# Substitutions in an antibody Fv against a RelE/ParE family toxin

The target was a bacterial toxin of the RelE/ParE family, part of a type II toxin-antitoxin system.

Target sequence: MSRSLAFRRQARQEFDAAGDWYERERSGLGQAFLAEVERVLQRVVSNPEAFPEVLEGIRKAVIKRFPYCLYFRIRGEVIVVLAVFHSARNPAVWRTRK

Starting Fv sequence: VH: EVQLVQSGAEVKKPGESLKISCKGSGYAFYLSTVGWVRQMPGKGLEWMGIINFLYLNIRYSPSFQGQVTISADKSITTAYLQWSSLKASDTAMYYCARRKFIIDDSTVYWGQGTLVTVSS VL: DIVMTQTPLSSPVTLGQPASISCRSSQSLLDQFGNTALSWLQQRPGQPPRLLIYKVSDRDSGVPDRFSGSGAGTDFTLKISRVEAEDVGVYYCMQILQPPYTFGGGTKVEIK

Structure prediction before any mutation:
């Protein structure tokens, strides 16, 4: 509960773009996406070790009902969100983020 | 793209209550901390406290602990600053200020301000 | 709390001449990611504060290049290479390393 949350700039841009895209597709869908991301982030902050490590030091959280995943790293008392990425995209795009 | 819109100016008497607001838009406001800043007439900026919109946890500056209440309503992306009993010394400009959760970015963006005048 | 100390309190400057403002923090502003959480704000008369510089030296969008920031550790400087009439106002340094965030006392830049 003492861990804080931070985004890499690219990850924040990806989240914002996804939310905007869903809202343009249907009014209220961006808010639904935000609600699922919020729920996932609260779980990640509370118990980050419960999420599977998919690359050295990088863990993955699935965003329920949306084809997006959130990738994060634990850096001391900070959870760093590295990517908010459509499940079908090539993970090489974010693998070099620290 | 992120805008912070504060409620309008207030003229109040000592002893009255007041709640002023700061409304954000978009996802940047949702994943943010919002702070309140006082500027007394002719004086500098004073950080009063912050609220984290994701967790709704609050941290006050020691000088303002117990003097004001900070709160938020996530459903309308709005933060509040509240007094139970205003004093003449509360006359000031009040700003809200927002920071995103971005580790390489120490930017803080400001609302337009709300002037509060407390006079007998 | 992190104390921010700003000098000078007032900086009267001839148009076209440089201005320099110092800010000192009571502790290092370096975070665990290697960034220094020091910002500079401009407040023109009758206006809200405006972000000028973040991370010591990075200019915010739309800020003229006559504004530059520098520093390390606990000592920081804002420079205006050639002061213009629109630069009149009060400048603040601000730390956002940890809550409560804190400000320097402000430096009034004015045309003499």
């Amino acid at each position: 509960m003492s861990r804080s949350l931070a985004f890499r700039r690219q990850a924040r841009q990806e989240f914002d773009a996804a939310g905007d895209w869903y809202e343009r597709e249907r009014s209220g869908l961006g808010q639904a996406f935000l609600a699922e991301v919020e729920r996932v982030l609260q779980r990640v902050v509370s118990n980050p070790e419960a999420f599977p490590e998919v690359l050295e030091g990088i863990r993955k959280a699935v965003i329920k009902r949306f084809p997006y995943c959130l990738y994060f790293r634990i850096r001391g008392e900070v959870i760093v969100v590295l990517a908010v990425f459509h499940s079908a995209r090539n993970p090489a795009v974010w693998r070099t983020r620290k | 793209e992120v805008q912070l819109v504060q409620s309008g100016a207030e003229v109040k008497k000592p002893g009255e209550s007041l709640k002023i607001s700061c409304k954000g838009s978009g996802y940047a406001f949702y994943l943010s901390t919002v702070g309140w800043v006082r500027q007394m007439p002719g004086k500098g900026l004073e950080w009063m406290g912050i609220i984290n919109f994701l967790y709704l946890n609050i941290r006050y500056s020691p000088s303002f602990q117990g003097q004001v209440t900070i709160s938020a309503d996530k459903s309308i992306t709005t933060a509040y600053l509240q007094w139970s009993s205003l004093k003449a010394s509360d006359t000031a400009m009040y700003y809200c200020a927002r920071r995103k959760f971005i580790i390489d970015d120490s930017t803080v963006y400001w609302g337009q301000g709300t002037l509060v005048t407390v006079s007998s | 709390d992190i104390v921010m100390t700003q000098t000078p309190l007032s900086s009267p400057v001839t148009l076209g001449q440089p201005a320099s403002i110092s800010c000192r923090s009571s502790q290092s502003l370096l975070d665990q990611f290697g960034n220094t959480a020091l910002s500079w704000l401009q407040q023109r008369p009758g206006q809200p504060p405006r972000l000028l510089i973040y991370k010591v030296s990075d200019r915010d969008s739309g800020v003229p290049d006559r504004f530059s920031g520098s520093g390390a550790g606990t000592d920081f400087t804002l420079k205006i290479s050639r002061v213009e009439a629109e630069d009149v106002g009060v400048y603040y340094c601000m730390q956002i390393l940890q809550p409560p965030y804190t400000f320097g006392g402000g430096t009034k830049v004015e045309i003499k």

The site combined a helical face, including Arg12, Phe15, Leu34, Glu38 and Leu41, with strands carrying Leu5 to Phe7, Arg75, Val78 and Val80. Arg8 and Arg9 lay just beyond Phe7.

Binder residues carry H: for the heavy chain or L: for the light chain, and target residues have no prefix. Numbering is sequential along each chain. Every structure and binding outcome described here came from computation, and none was measured. Each trial modified the baseline, the best design up to that point.

## Trial 1: H:D105K

H:Asp105 in CDR-H3 lay against Arg9 and formed a salt bridge with it. When lysine replaced it, predicted affinity was lower. The variant could not be placed reliably on the target, but the reversed charge probably turned attraction to Arg9 into repulsion.

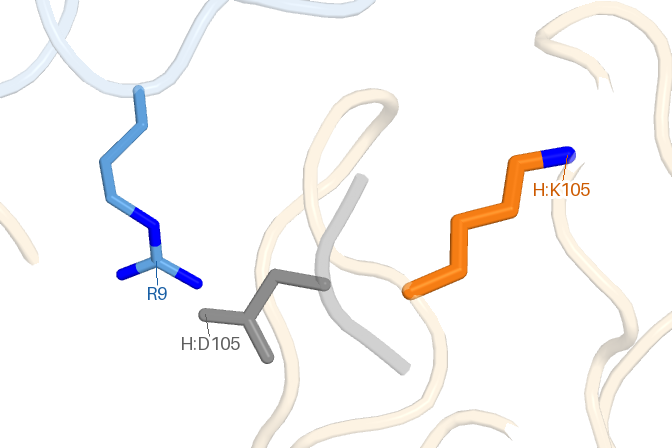
H:D105K near Arg9, overlaid on the baseline pose, with the old side chain gray, the new one orange and target residues blue. Throughout, dashed lines are the polar contacts of just the one model drawn; the text goes by what most predictions agree on, which may be fewer bonds.

## Trial 2: H:I103Q

Glutamine replaced H:Ile103, a CDR-H3 residue that touched Ala6, Arg8 and Val80 and made a backbone-to-backbone hydrogen bond with Phe7. Predicted affinity was lower, and the binding geometry was uncertain. A polar amide was probably a poor substitute for hydrocarbon over the nonpolar Ala6 and Val80.

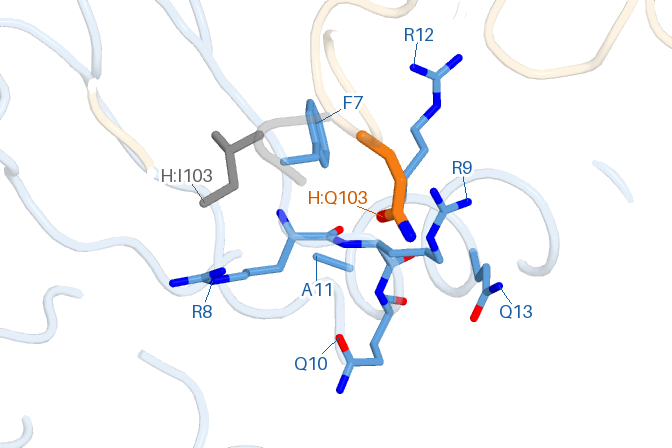
H:I103Q overlaid on the baseline pose, with Phe7, Arg8 and Arg9.

## Trial 3: H:D104W

The neighboring H:Asp104, which formed a salt bridge with Arg8, became tryptophan. This variant had lower predicted affinity than the baseline. Its contacts could not be assigned, though a neutral indole could not have preserved the ion pair, and its bulk may have been hard to accommodate.

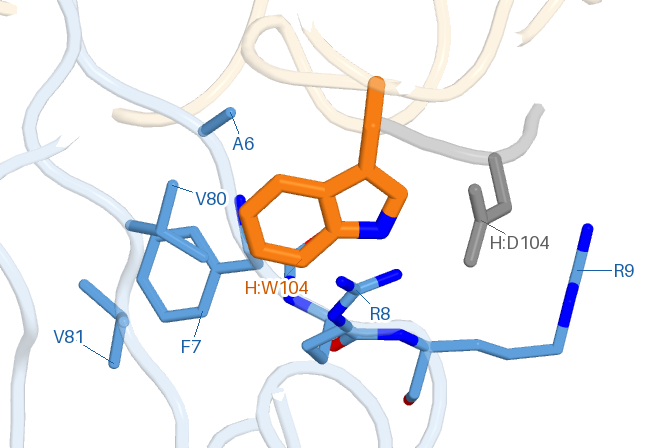
H:D104W overlaid on the baseline pose, with Arg8, Arg9 and Val80.

## Trial 4: H:L31Q/H:L54Y

Glutamine replaced H:Leu31 in CDR-H1, and tyrosine replaced H:Leu54 in CDR-H2. The former leucine nestled against Phe7, Phe15 and Leu41, with its backbone hydrogen-bonded to Arg12, while the latter touched Glu38. Together the substitutions lowered predicted affinity and left no dependable model of the complex. Lost hydrophobic packing at H:31 was a plausible cause, although this trial could not separate the two effects.

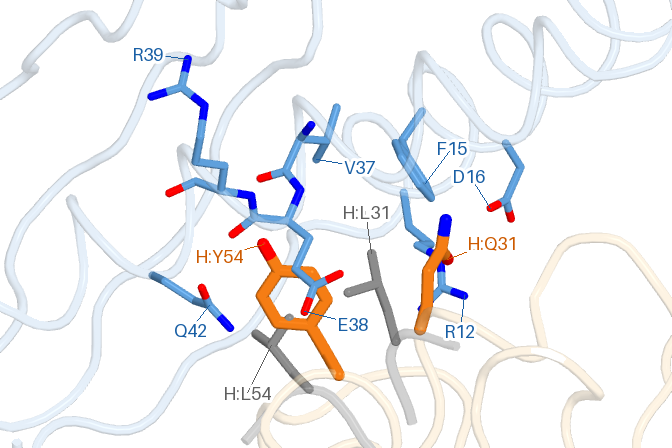
H:L31Q/H:L54Y overlaid on the baseline pose, with Arg12, Phe15, Glu38 and Gln42.

## Trial 5: H:F29G/H:L54Y

The same tyrosine substitution beside Glu38 was paired with glycine in place of H:Phe29, which only grazed Arg12. Predicted affinity came out lower, with the Fv's placement unresolved. Glycine may have loosened CDR-H1 by removing internal support. H:L54Y might also have contributed, but it was never tested alone.

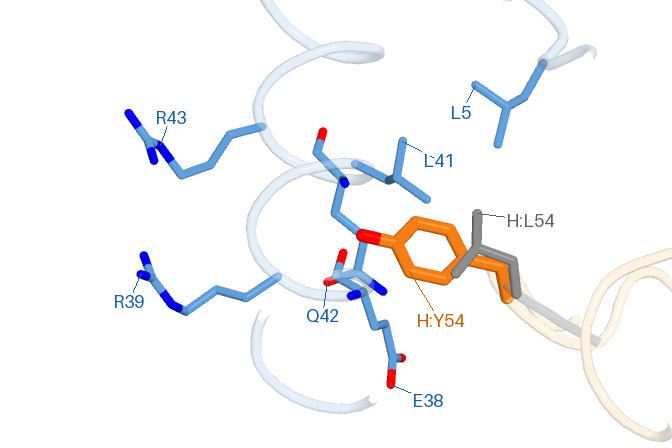
H:L54Y overlaid on the baseline pose, with Glu38, Leu41 and Gln42.

## Trial 6: H:I103F/L:F33V

H:Ile103 became phenylalanine, and L:Phe33 in CDR-L1 became valine. Both original residues touched Val80, and L:Phe33 also covered Arg75 and Val78. The result was lower predicted affinity, without a trustworthy pose. The ring at H:103 may have crowded the strands, or the smaller side chain at L:33 may have left them uncovered.

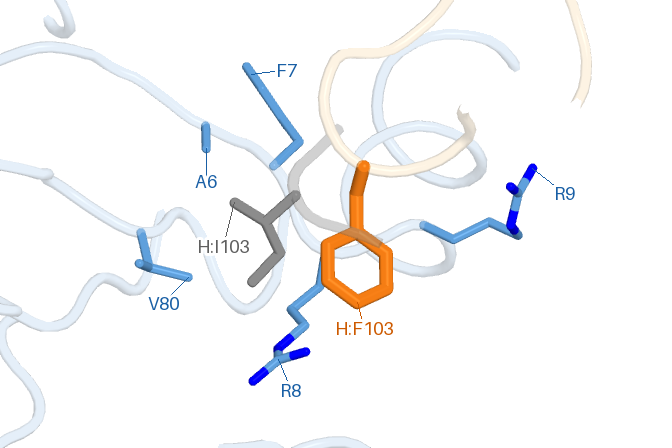
H:I103F overlaid on the baseline pose, with Ala6, Phe7, Arg8 and Val80.

## Trial 7: H:Y30K/H:I103Q

Lysine replaced H:Tyr30, which rested on Leu34 and Glu38 from CDR-H1, and glutamine again replaced H:Ile103 over the strands. Predicted affinity was lower for the pair, whose contacts remained uncertain. Because H:I103Q had been unfavorable alone, the result said little about the lysine.

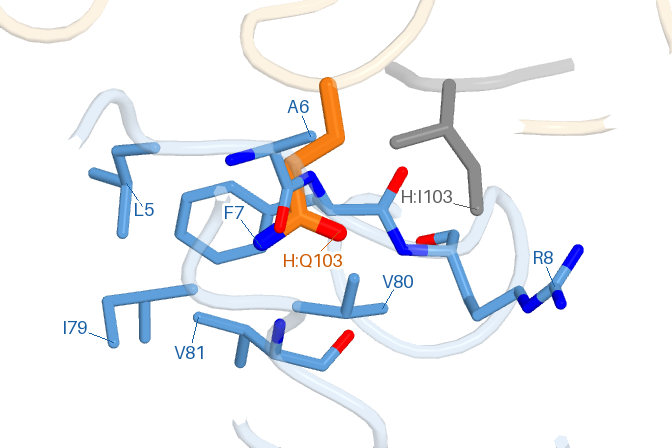
H:I103Q overlaid on the baseline pose, with Ala6, Phe7, Arg8 and Val80.

## Trial 8: H:Y30R

With the starting design still the baseline, H:Tyr30 alone was changed, putting arginine beside Leu34 and Glu38. Predicted affinity was higher, and this variant became the baseline.

H:Arg30 lay against Glu38 and formed a salt bridge with it, but did not keep the Leu34 contact. Elsewhere, the backbones of H:Ala28 and H:Leu31 lost their hydrogen bonds to Arg12, and H:Leu31 parted from Leu41. The new charge pairing apparently outweighed these losses.

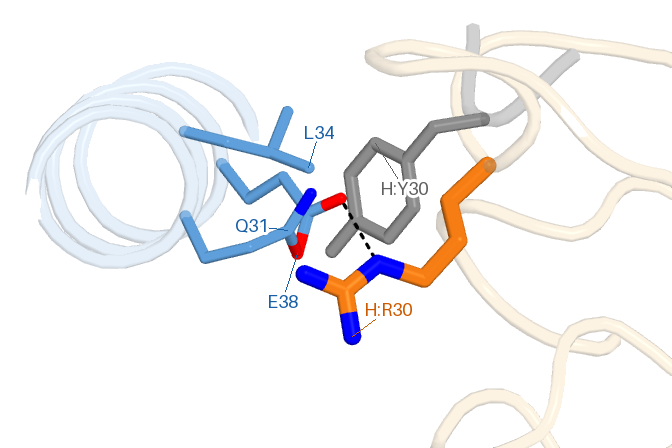
H:Y30R with Gln31, Leu34 and Glu38.

## Trial 9: H:I103E

In the new baseline, H:Ile103 touched Ala6, Phe7, Arg8 and Val80 and retained its backbone bond to Phe7. Substituting glutamate made predicted affinity far lower. No reliable binding mode emerged. Although Arg8 offered a nearby positive charge, the cost of stripping water from a carboxylate over a largely nonpolar patch probably dominated, consistent with the earlier glutamine result.

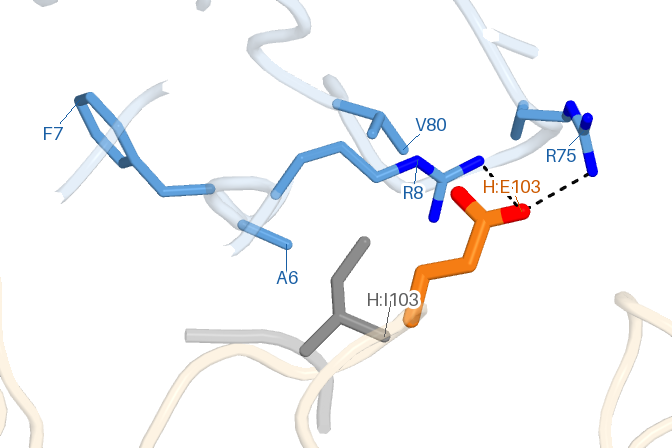
H:I103E with Ala6, Phe7, Arg8, Arg75 and Val80.

## Trial 10: H:R59L

H:Arg59 in CDR-H2 had no persistent contact with the target and was changed to leucine. Predicted affinity was lower, and the complex was poorly defined. Direct contacts did not explain this result.

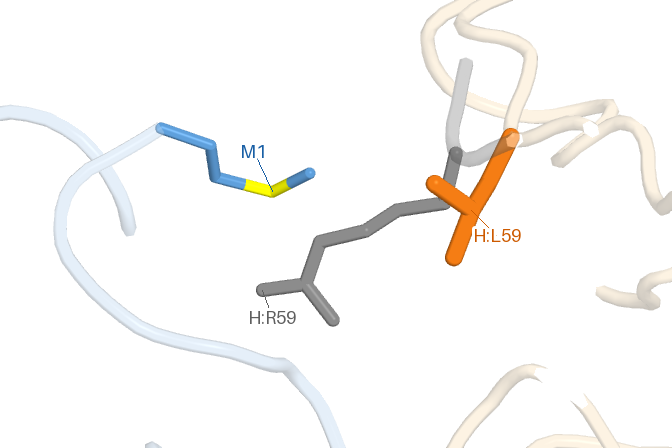
H:R59L with the target's Met1.

## Trial 11: L:Q32Y

Tyrosine replaced L:Gln32, a CDR-L1 residue in only light contact with Arg75 and Val78. The variant's predicted affinity was far lower. Its pose was too uncertain to show why, although a rigid ring may have fitted poorly at this edge of the site.

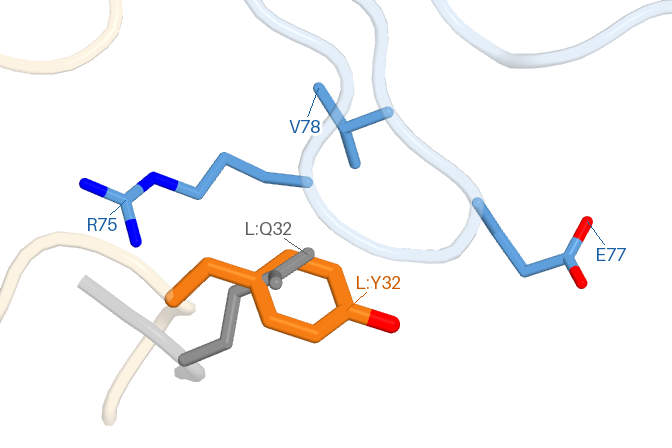
L:Q32Y with Arg75, Glu77 and Val78.

## Trial 12: H:L31Q

Glutamine was now tested alone in place of H:Leu31, which in this baseline touched Phe7, Arg12 and Phe15. It gave lower predicted affinity and no well-defined interface. The substitution was thus unfavorable without H:L54Y, probably because an amide suited the two aromatic rings less well than leucine did.

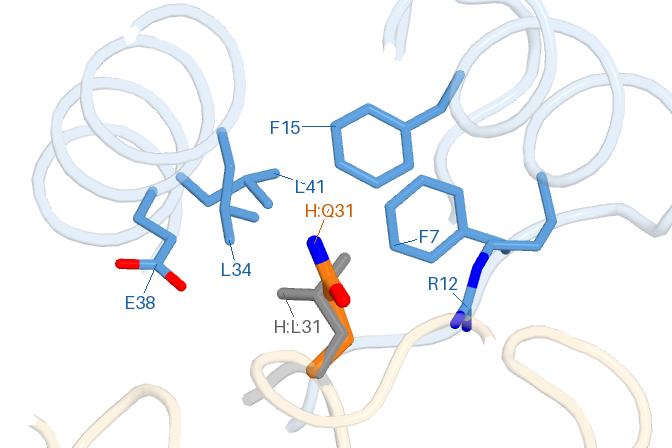
H:L31Q overlaid on the baseline pose, with Phe7, Arg12 and Phe15.

## Trial 13: L:Q32R

L:Gln32, at the fringe of Arg75 and Val78, was changed to arginine. Predicted affinity was lower than the baseline's, and the new contacts could not be established. Repulsion from Arg75 was possible, but could not account for the tyrosine result. Greater size, which both replacements shared, offered a tentative common explanation.

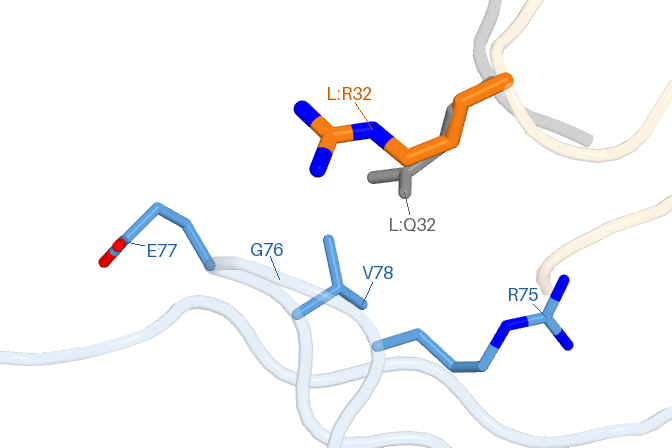
L:Q32R with Arg75, Gly76, Glu77 and Val78.

## Trial 14: H:R30F

Phenylalanine replaced H:Arg30, the salt-bridge partner of Glu38. Predicted affinity was far higher, and the substitution was carried forward.

H:Phe30 contacted Phe15, Leu34 and Glu38, while the framework residue H:Lys74 regained the salt bridge to Glu38 it had made in the starting design. H:Leu54 shifted from Glu38 to Leu41, and H:Tyr27 lost a hydrogen bond to the Gly30 backbone. The likely advantage was that the ring covered hydrophobic surface while another residue paired with the charge. Tyrosine, though also aromatic, had ranked below arginine, perhaps because its hydroxyl was awkward to bury here.

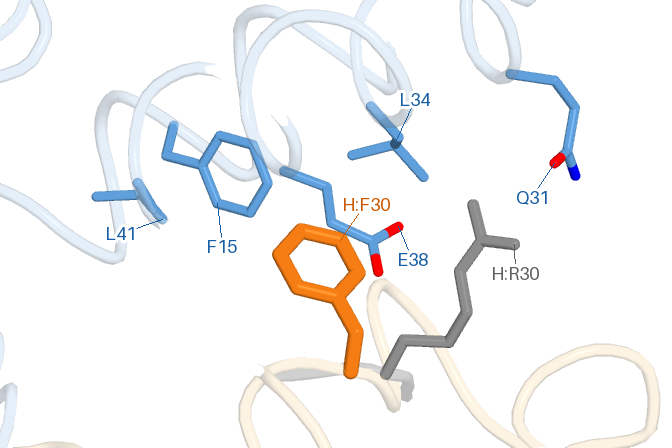
H:R30F with Phe15, Leu34, Glu38 and Leu41.

## Trial 15: H:L31I

H:Leu31, still against Phe7, Arg12 and Phe15, was exchanged for its isomer isoleucine. Predicted affinity was far lower. H:Ile31 reached both phenylalanines but no longer touched Arg12. Branching closer to the backbone may have spoiled the fit, though the contact change seemed modest for so large an effect. Taken with the glutamine result, this suggested that both shape and hydrophobicity mattered.

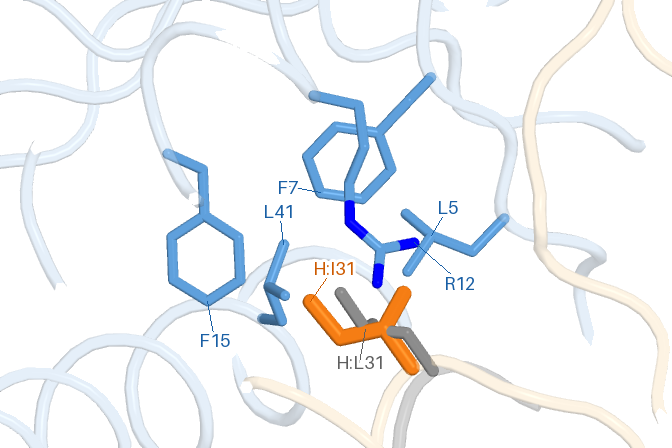
H:L31I with Phe7, Arg12 and Phe15.

## Trial 16: H:Y55T/H:K100E

Threonine replaced H:Tyr55 in CDR-H2, which touched Val45 and hydrogen-bonded to the Arg3 backbone. Glutamate replaced H:Lys100 in CDR-H3, which had no stable target contact in this baseline. The pair gave higher predicted affinity, and both substitutions were kept.

H:Glu100 formed a salt bridge with Arg12, whereas H:Thr55 lost the hydrogen bond and only brushed Val45. The H:Asp104 salt bridge to Arg8 returned, and a close approach between the like charges of H:Arg98 and Arg12 disappeared. Better charge complementarity was a plausible explanation, but neither substitution was tested alone, so neither could take the credit.

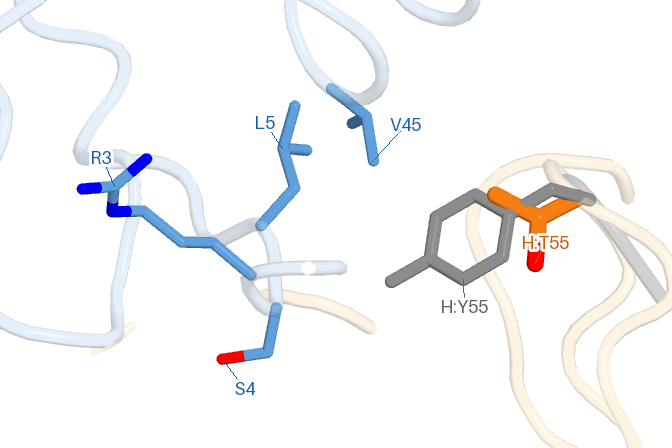
H:Y55T with Arg3, Ser4, Leu5 and Val45.

## The resulting design

The trial 16 variant was the best overall. It differed from the start by H:Y30F/H:Y55T/H:K100E, had far higher predicted affinity, and was modelled with a confident interface.

Final Fv sequence: VH: EVQLVQSGAEVKKPGESLKISCKGSGYAFFLSTVGWVRQMPGKGLEWMGIINFLTLNIRYSPSFQGQVTISADKSITTAYLQWSSLKASDTAMYYCARREFIIDDSTVYWGQGTLVTVSS VL: DIVMTQTPLSSPVTLGQPASISCRSSQSLLDQFGNTALSWLQQRPGQPPRLLIYKVSDRDSGVPDRFSGSGAGTDFTLKISRVEAEDVGVYYCMQILQPPYTFGGGTKVEIK

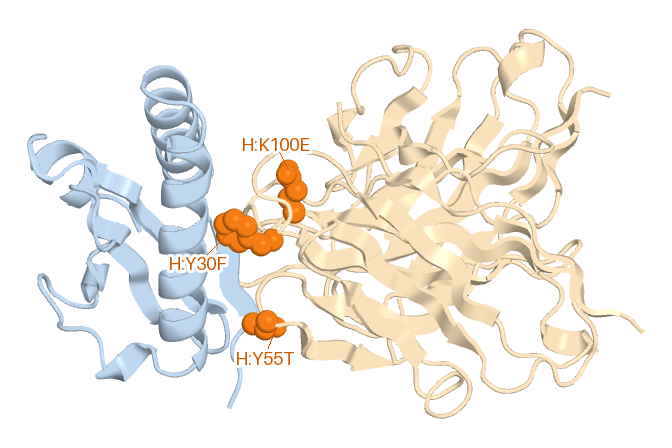
The final complex, with the target pale blue, the binder pale orange and the side chains of H:Y30F/H:Y55T/H:K100E as orange spheres.

## What the predictions favored

On the helical face, the predictions favored nonpolar side chains of particular shapes: phenylalanine at H:30 against Leu34 and Glu38, and leucine at H:31 against Phe7, Arg12 and Phe15. Along the strands, H:Phe101 and H:Ile103 made backbone hydrogen bonds with Phe7, while H:Ile103 and L:Phe33 covered Val80.

Around these patches, the preferred design matched the target's charges. H:Glu100, H:Asp104 and H:Asp105 paired with Arg12, Arg8 and Arg9, respectively, and H:Lys74 paired with Glu38. The predictions also favored retaining H:Arg59, for unclear reasons, and L:Gln32, which hydrogen-bonded to the Arg75 backbone in the final model.

The changes to avoid, by the same predictions, were polar or charged residues at H:103, glutamine or isoleucine at H:31, bulkier residues at L:32, and loss of the acidic side chains facing Arg8 and Arg9.